# Fitting an antibody to an archaeal cold-shock domain

The target is a cold-shock domain (CSD) protein from Candidatus Bathyarchaeota. The site centres on a loop carrying a tyrosine and an arginine, beside strands with exposed aromatic side chains. Nothing here has been made or tested, so structures and outcomes alike are predictions.

Target: MEVRGPLKGTVKRWLTGRGYGFIEPDEGEKEVFVHHSEIGGLYELKEGQRVEFEVQSTYRGPRAVNVKLEE

Starting antibody Fv: VH: EVKLVESGGGLGQPGGSLRLSCATSGFTFGIVADNWARQPPGKALEWLGFILATKYLTTTEYSASVKGRFTISRDNSQGILYLQMNTLRAEDSATYYCARADEDYSSYWGQGTSVTVSS VL: DVLMTQTPLSLPVSLGDQASISCRFSQSLLDKYDSDFLEWYLQKSGQSPKLLIYKLSNRASGVPDRFSGSGSGTDFTLKISRVEAEDLGVYYCFQTLGFPPTFGGGTKLEIK

Folding the sequences together gives this model.
Amino acid sequence: MEVRGPLKGTVKRWLTGRGYGFIEPDEGEKEVFVHHSEIGGLYELKEGQRVEFEVQSTYRGPRAVNVKLEE
Amino acid sequence: EVKLVESGGGLGQPGGSLRLSCATSGFTFGIVADNWARQPPGKALEWLGFILATKYLTTTEYSASVKGRFTISRDNSQGILYLQMNTLRAEDSATYYCARADEDYSSYWGQGTSVTVSS
Amino acid sequence: DVLMTQTPLSLPVSLGDQASISCRFSQSLLDKYDSDFLEWYLQKSGQSPKLLIYKLSNRASGVPDRFSGSGSGTDFTLKISRVEAEDLGVYYCFQTLGFPPTFGGGTKLEIK
């Protein structure tokens, strides 16, 4: 399955009760969905947090994968 | 209340072309992907491809059965999804559905438009 | 392509019966912790498909709790605990494990 990246971005929102959130990439794209399973052992990220990630294009839209905290 | 309505189906000839339209309306949170699928009479559903189109990026992916013959496009300003069907074959005869999906597992399907390619 | 087989092709039942429909992959998925590889759809006669189950076992909005999805390894199942008339139609599994995503061959749930 094709992935694009690595890219950098900032966590825009995290929906704690749903276990997912959205990353705003540094490059002009709209927000990209991220599920908690892609952030290692963490269940959630914090709004404003800097991340590095890859983007997988799927039949349901773009999904951030291999998400890592940046400094 | 996302709604999708297919149109443009009808009779085609082998080697010919046909363009299907899917009018989309309603708002969804975040970026969505629009898909085409088909179902020959009395047979299983077949996924054909998707388009993910934003202001800055467009990605399309296709099943092997239609890659190189069919093209998916979307007019974001009008909210219309297209399926350009070239080099038609008898096995392309089917009901064609457009569908919208997102990462929150919303799933919206049109009612379908019928395509018959004469043999 | 990911090889997946749906069985049975036809499933005759009486109303009130339990029904089970299987989707089997050619390779074991025991080491996959992400369940985002299987969905189930229902297509009633004359209608477009509707999503029933996503991520193996999650019911889509408005789907009654008599529908349940489960499975591990190679074998995954949709169960209907008490079949009602509105449940009749053709069921499809839909794999998103690999590209392209593909539907199973379908299972027609029909009255005996």

Numbering runs sequentially along each chain. Antibody residues carry VH or VL; unlabelled residues belong to the target.

## Around the Y59–R60 loop

Does pairing VH S106G with VL E39M raise binding? The serine's backbone hydrogen-bonds to R60, while the glutamate hydrogen-bonds to Y59 and forms a salt bridge with R60.

Result: It doesn't; predicted binding drops, and the starting design stays. No reliable pose emerges. Methionine cannot replace the glutamate's charge, and glycine may loosen CDR-H3.

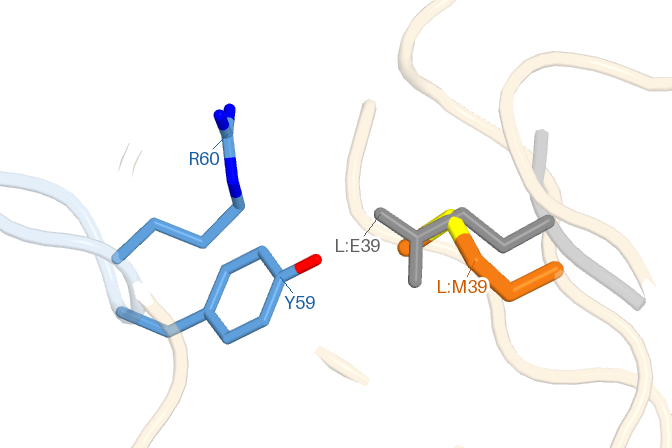
VL E39M beside Y59 and R60, with the old side chain gray, the new one orange and target residues blue. The close-ups each come from a single predicted structure, whose polar contacts are dashed; the discussion ignores those that don't recur across predictions.

Is the mutant with VH G30S and VH S107D a stronger binder? Neither original residue touches the target consistently.

Result: Yes, it is predicted to be stronger and becomes the running best. The new serine grazes K30, and the backbone of VH T28 gains a hydrogen bond to that lysine. The aspartate has no stable partner in this model, so direct contacts explain little.

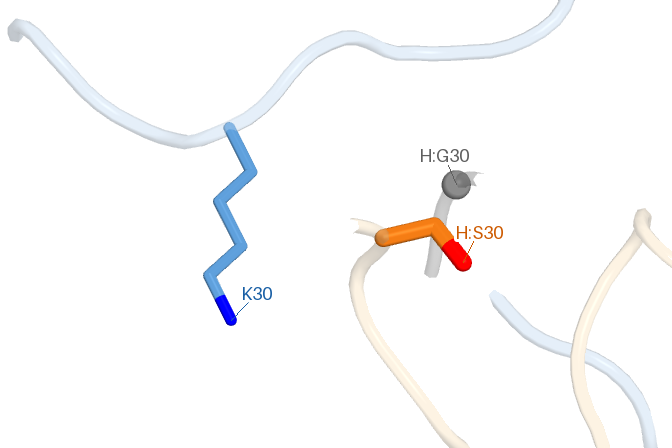
VH G30S near K30.

Does binding rise after VH F29L, VL D36P and VL P101L? The phenylalanine brushes K30, the aspartate forms a salt bridge with R63, and the proline rests against Y59.

Result: No, predicted binding falls sharply, and the trio is dropped. The model finds no convincing pose. Losing the salt bridge could matter, as could reshaping loops by removing one proline and adding another.

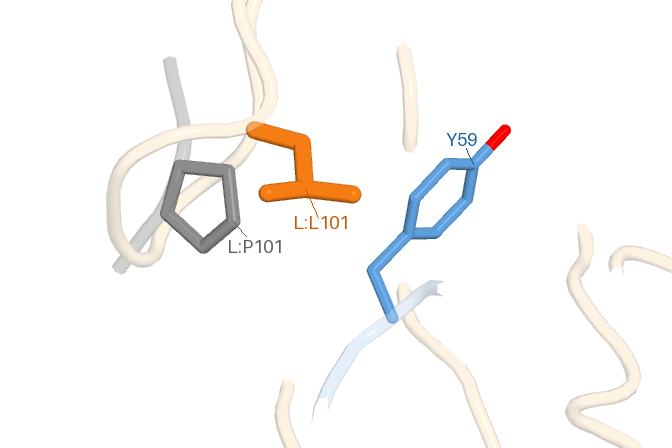
VL P101L beside Y59.

Is VH A101T bad news for binding? This CDR-H3 alanine sits against R60.

Result: No, the prediction is neutral, and alanine stays. Threonine keeps that contact and hydrogen-bonds to the Y59 backbone, while VH D107 pairs with R60. Contacts lost by VL K32 and VL Y33 may cancel these gains.

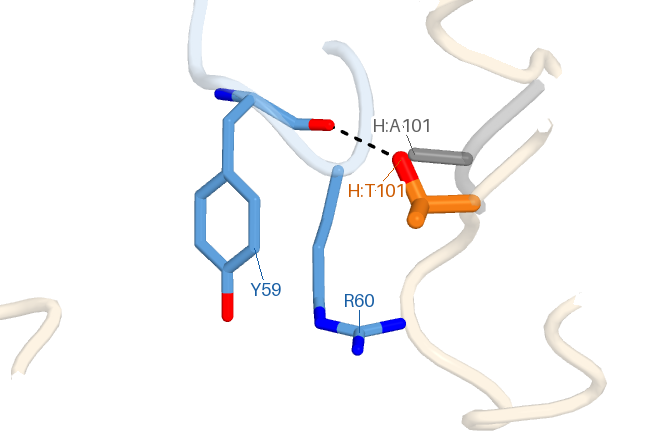
VH A101T against Y59 and R60.

## The VH side of the site

Does combining VH I31N with VH A101L raise binding? The isoleucine in CDR-H1 touches K30 and P62, and the alanine touches R60.

Result: It does in the model, and both replacements are kept. Asparagine retains the P62 contact, while leucine reaches Y59 as well as R60. A larger nonpolar side chain plausibly fills this space better, though the effects cannot be separated.

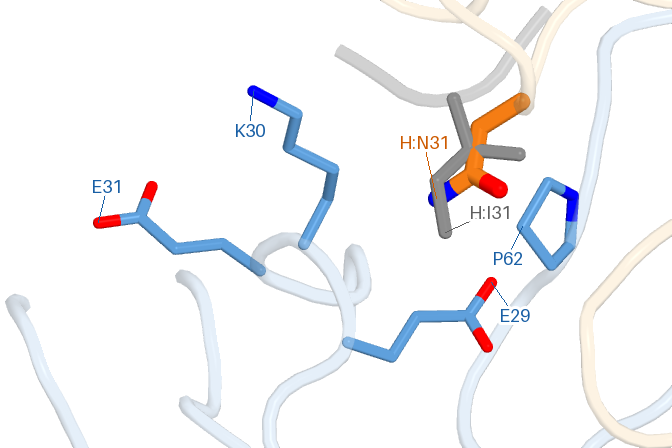
VH I31N near E29, K30, E31 and P62.

Is the mutant with VH F29H and VH D107G a stronger binder? The phenylalanine only skims K30, while the aspartate now forms a salt bridge with R60.

Result: No, it is predicted to be far weaker and is discarded. It has no trustworthy pose. Glycine removes a charge partner for R60, and histidine may disturb CDR-H1, which a phenylalanine here commonly supports.

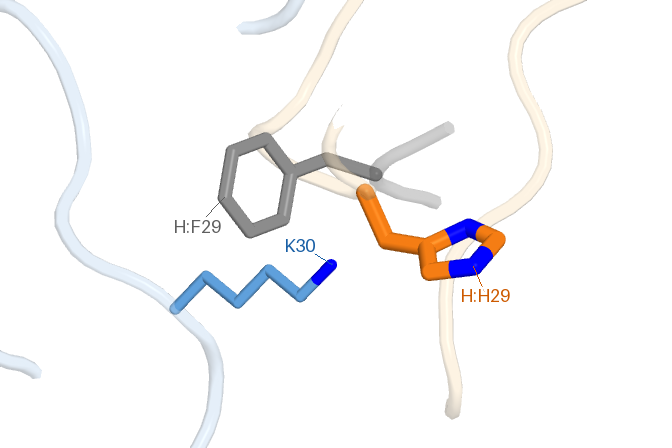
VH F29H near K30.

Does binding rise after VH F50L? This CDR-H2 ring lies across S57, T58 and Y59.

Result: No, computed binding falls, so phenylalanine stays. Leucine reaches only Y59, and VH T59 loses its hold on S57. The broad ring probably covers this stretch as a smaller, branched side chain cannot.

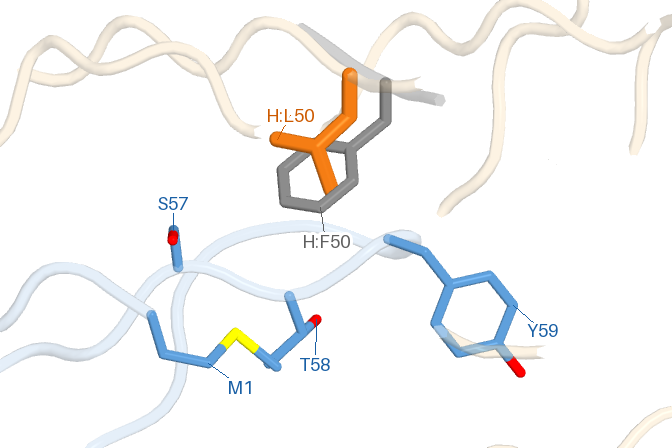
VH F50L with M1, S57, T58 and Y59.

Are VH A33L, VH L52A and VL F99H bad news for binding? The alanine nestles against Y59 and R60, the leucine meets S57, G61 and P62, and the phenylalanine touches M1.

Result: Yes, predicted binding suffers, and none is kept. The antibody docks differently: VH L33 meets R18 and Y43, VH A52 meets Y43, and VL H99 hydrogen-bonds to T16 and E44. Adding bulk at one loop contact while removing it at another may spoil the original fit.

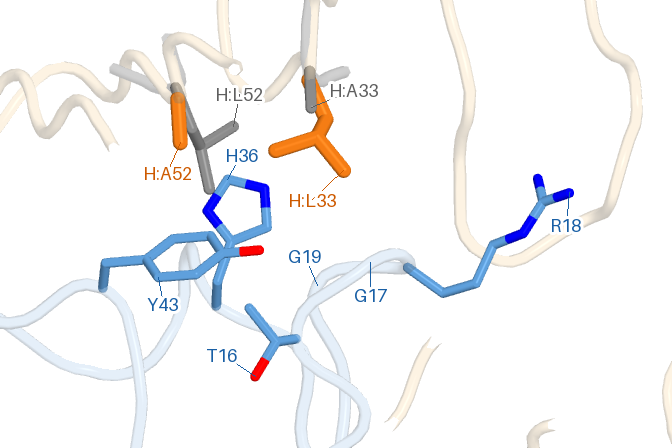
VH A33L and VH L52A, with the old binder laid onto the new pose, near T16, R18, H36 and Y43.

## CDR-H3 and the aromatic face

Does pairing VH E103W with VL K55Y raise binding? The glutamate touches F33, hydrogen-bonds to R60 backbone to backbone, and forms a salt bridge with R63. The lysine hardly reaches Y20 and F33.

Result: It does, by prediction, and this is the new running best. Tryptophan spreads over F33, T58, R60, G61 and R63, hydrogen-bonding to the backbones of G61 and P62. Tyrosine settles against Y20 and F33. Together, the rings apparently cover enough surface to outweigh the lost salt bridge.

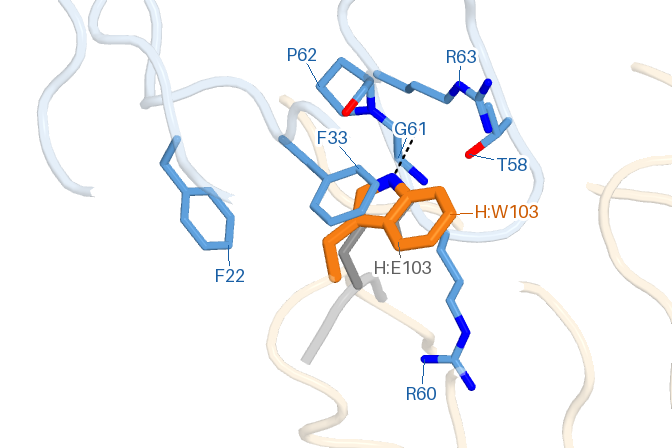
VH E103W among F22, F33, T58, R60, G61, P62 and R63.

Is the mutant with VH V32Y, VL Y55F and VL F99Y a stronger binder? Of the outgoing residues, only the tyrosine has steady contacts, with Y20 and F33.

Result: Yes, it is modelled as stronger, and all three carry forward. VL F55 keeps both partners, suggesting the hydroxyl is dispensable. VH Y32 just brushes G61, VL Y99 has no lasting contact, and VH W103 gains a hydrogen bond to T58. These small shifts leave the cause unclear.

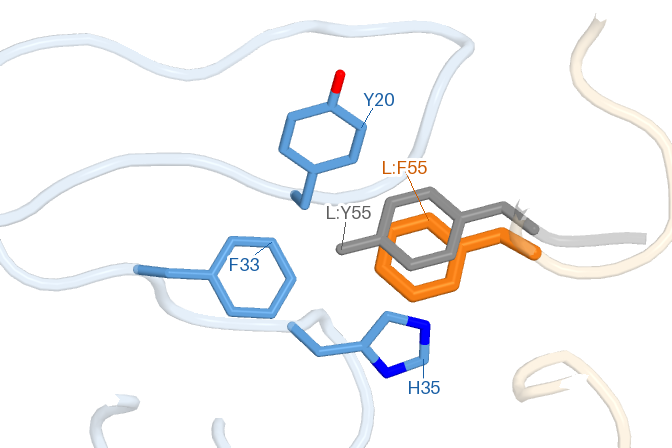
VL Y55F against Y20, F33 and H35.

Does binding rise after VH D102T? The aspartate hydrogen-bonds to R60 through its backbone.

Result: Yes, predicted binding rises, and threonine is kept. The backbone bond survives, while VH T28, VH K55 and VH L57 gain contacts with K30, E27 and V55 respectively. The benefit looks indirect, perhaps because a neutral, branched residue steadies an acid-rich CDR-H3.

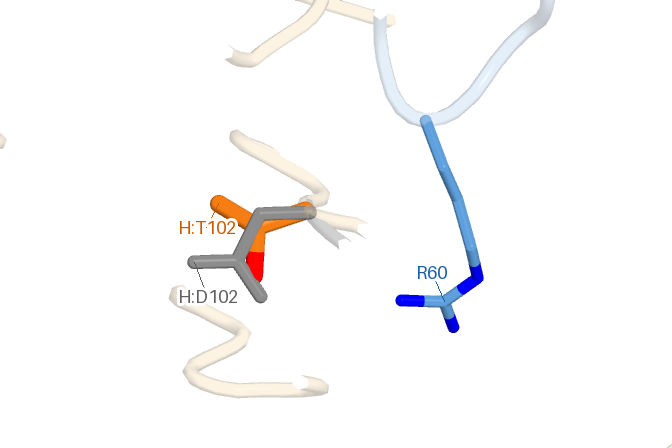
VH D102T beside R60.

Is VH D104Y bad news for binding? The aspartate makes only glancing contact with F22.

Result: Yes, binding is expected to suffer, so aspartate stays. Tyrosine lies against F22 and hydrogen-bonds to E31, but VH contacts with K30, P62 and E27 disappear. The ring may gain its foothold by nudging the other loops away.

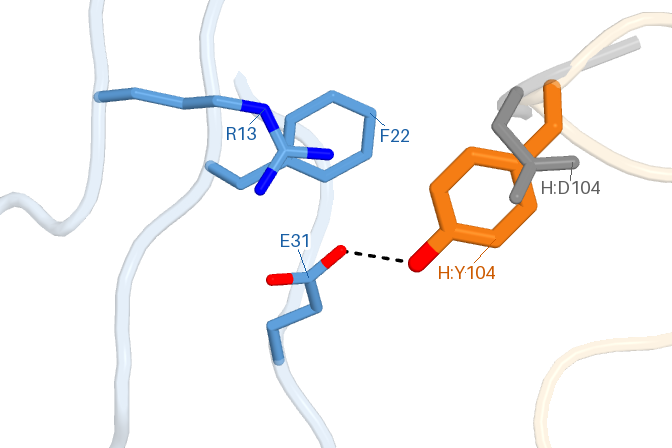
VH D104Y near R13, F22 and E31.

## Along K30, R60 and P62

Does combining VH N31E with VH D107E raise binding? The asparagine touches K30 and P62 and hydrogen-bonds to the E31 backbone; the aspartate pairs with R60.

Result: It doesn't; it lowers modelled binding, and both are dropped. VH E107 preserves the salt bridge, but VH E31 retains only K30. Glutamate lacks asparagine's side-chain hydrogen-bond donor and brings negative charge near the target's E31, a plausible cost.

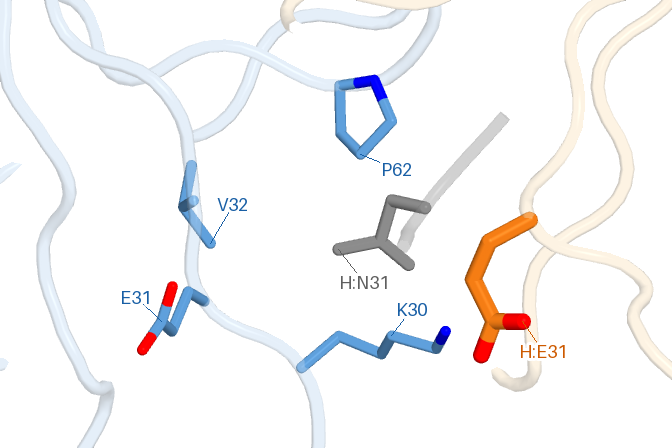
VH N31E near the target's K30, E31, V32 and P62.

Is the mutant with VH A33P and VH L52N a stronger binder? The alanine meets Y59 and R60, and the leucine covers S57, G61 and P62.

Result: No, its predicted binding is much weaker, and it is set aside. Proline keeps alanine's partners and adds G61, but asparagine scarcely reaches the leucine's patch, and VH N31 loses P62 and the E31 backbone. Poorer nonpolar coverage, backbone strain from proline, or both could be responsible.

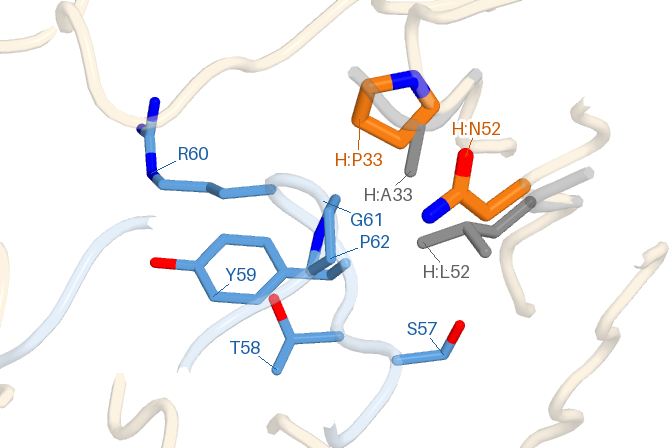
VH A33P and VH L52N along the target from S57 to P62.

Does binding rise after VH N31V and VH W103T? The asparagine holds K30, P62 and the E31 backbone. The tryptophan spans F33 and T58 through G61, hydrogen-bonding to T58 and the G61 backbone.

Result: No, computed binding falls steeply, and the running best stands. Valine touches K30 and P62 without the hydrogen bond, and threonine reaches only F33 and R60. Lost coverage and hydrogen bonds probably both contribute.

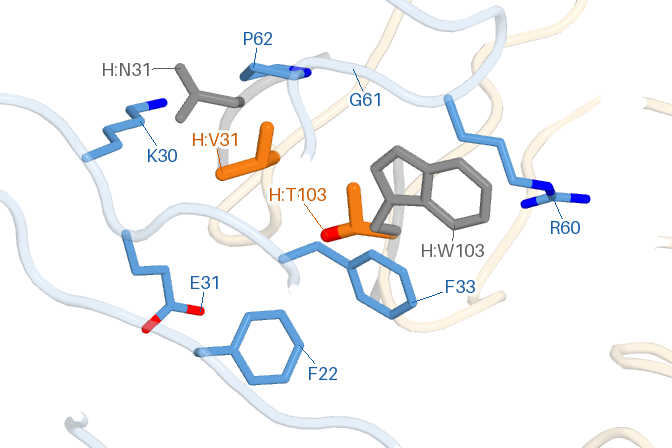
VH W103T and VH N31V near K30, E31, F33, R60, G61 and P62.

Are VH L101W, VH W103Q and VL Y99W bad news for binding? The leucine rests on Y59 and R60, the tryptophan bridges F33 and the loop, and the tyrosine now touches M1.

Result: Yes, predicted binding suffers, and none is adopted. The incoming tryptophans merely keep their predecessors' partners. Glutamine hydrogen-bonds to the loop backbone but loses T58 and Y59, suggesting that polar contacts may not replace the ring's coverage.

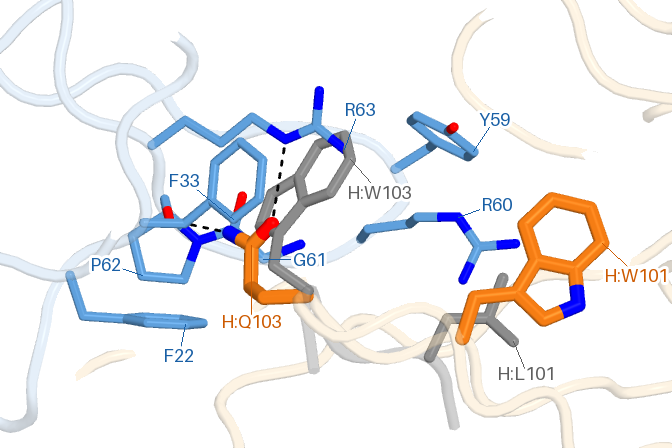
VH W103Q and VH L101W near F33, Y59, R60, G61 and P62.

## The assembled interface

The best design overall is the mutant that added VH D102T. It also carries VH G30S, VH I31N, VH V32Y, VH A101L, VH E103W, VH S107D, VL K55F and VL F99Y. Its modelled interface is confident, and its predicted binding is far better than at the start.

Final antibody: VH: EVKLVESGGGLGQPGGSLRLSCATSGFTFSNYADNWARQPPGKALEWLGFILATKYLTTTEYSASVKGRFTISRDNSQGILYLQMNTLRAEDSATYYCARLTWDYSDYWGQGTSVTVSS VL: DVLMTQTPLSLPVSLGDQASISCRFSQSLLDKYDSDFLEWYLQKSGQSPKLLIYFLSNRASGVPDRFSGSGSGTDFTLKISRVEAEDLGVYYCFQTLGYPPTFGGGTKLEIK

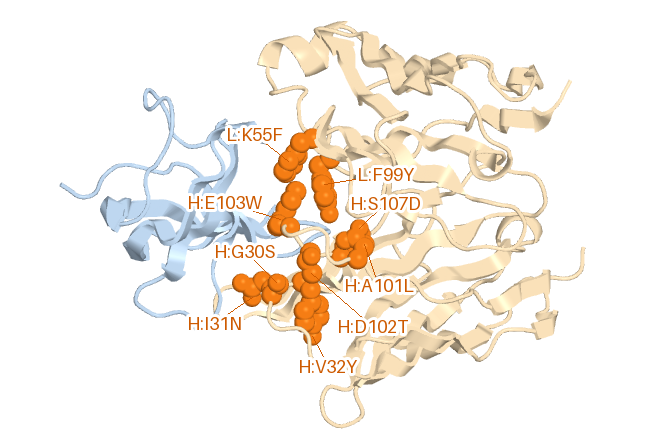
The final complex, with the target pale blue, the antibody pale orange and side chains that differ from the start as orange spheres.

## What this target wants

The predictions favor enclosing Y59 and R60, with nonpolar packing from VH A33, VH F50 and VH L101, and acidic partners for R60 at VL E39 and VH D107. They favor a large aromatic, VH W103, between that loop and F33, and another ring, VL F55, against Y20, F33 and H35. Along the edge, they favor hydrophobic VH L52 over G61 and P62, a neutral amide at VH N31 for the E31 backbone, and threonine over aspartate at VH 102. Many of these preferences come from grouped replacements, so individual contributions remain uncertain.

The clearest things to avoid, on these predictions, are trimming VH F50 to leucine and enlarging VH D104 to tyrosine. Grouped mutants also argue against removing R60's acidic partners, shrinking VH L52 or VH W103, and replacing VH F29.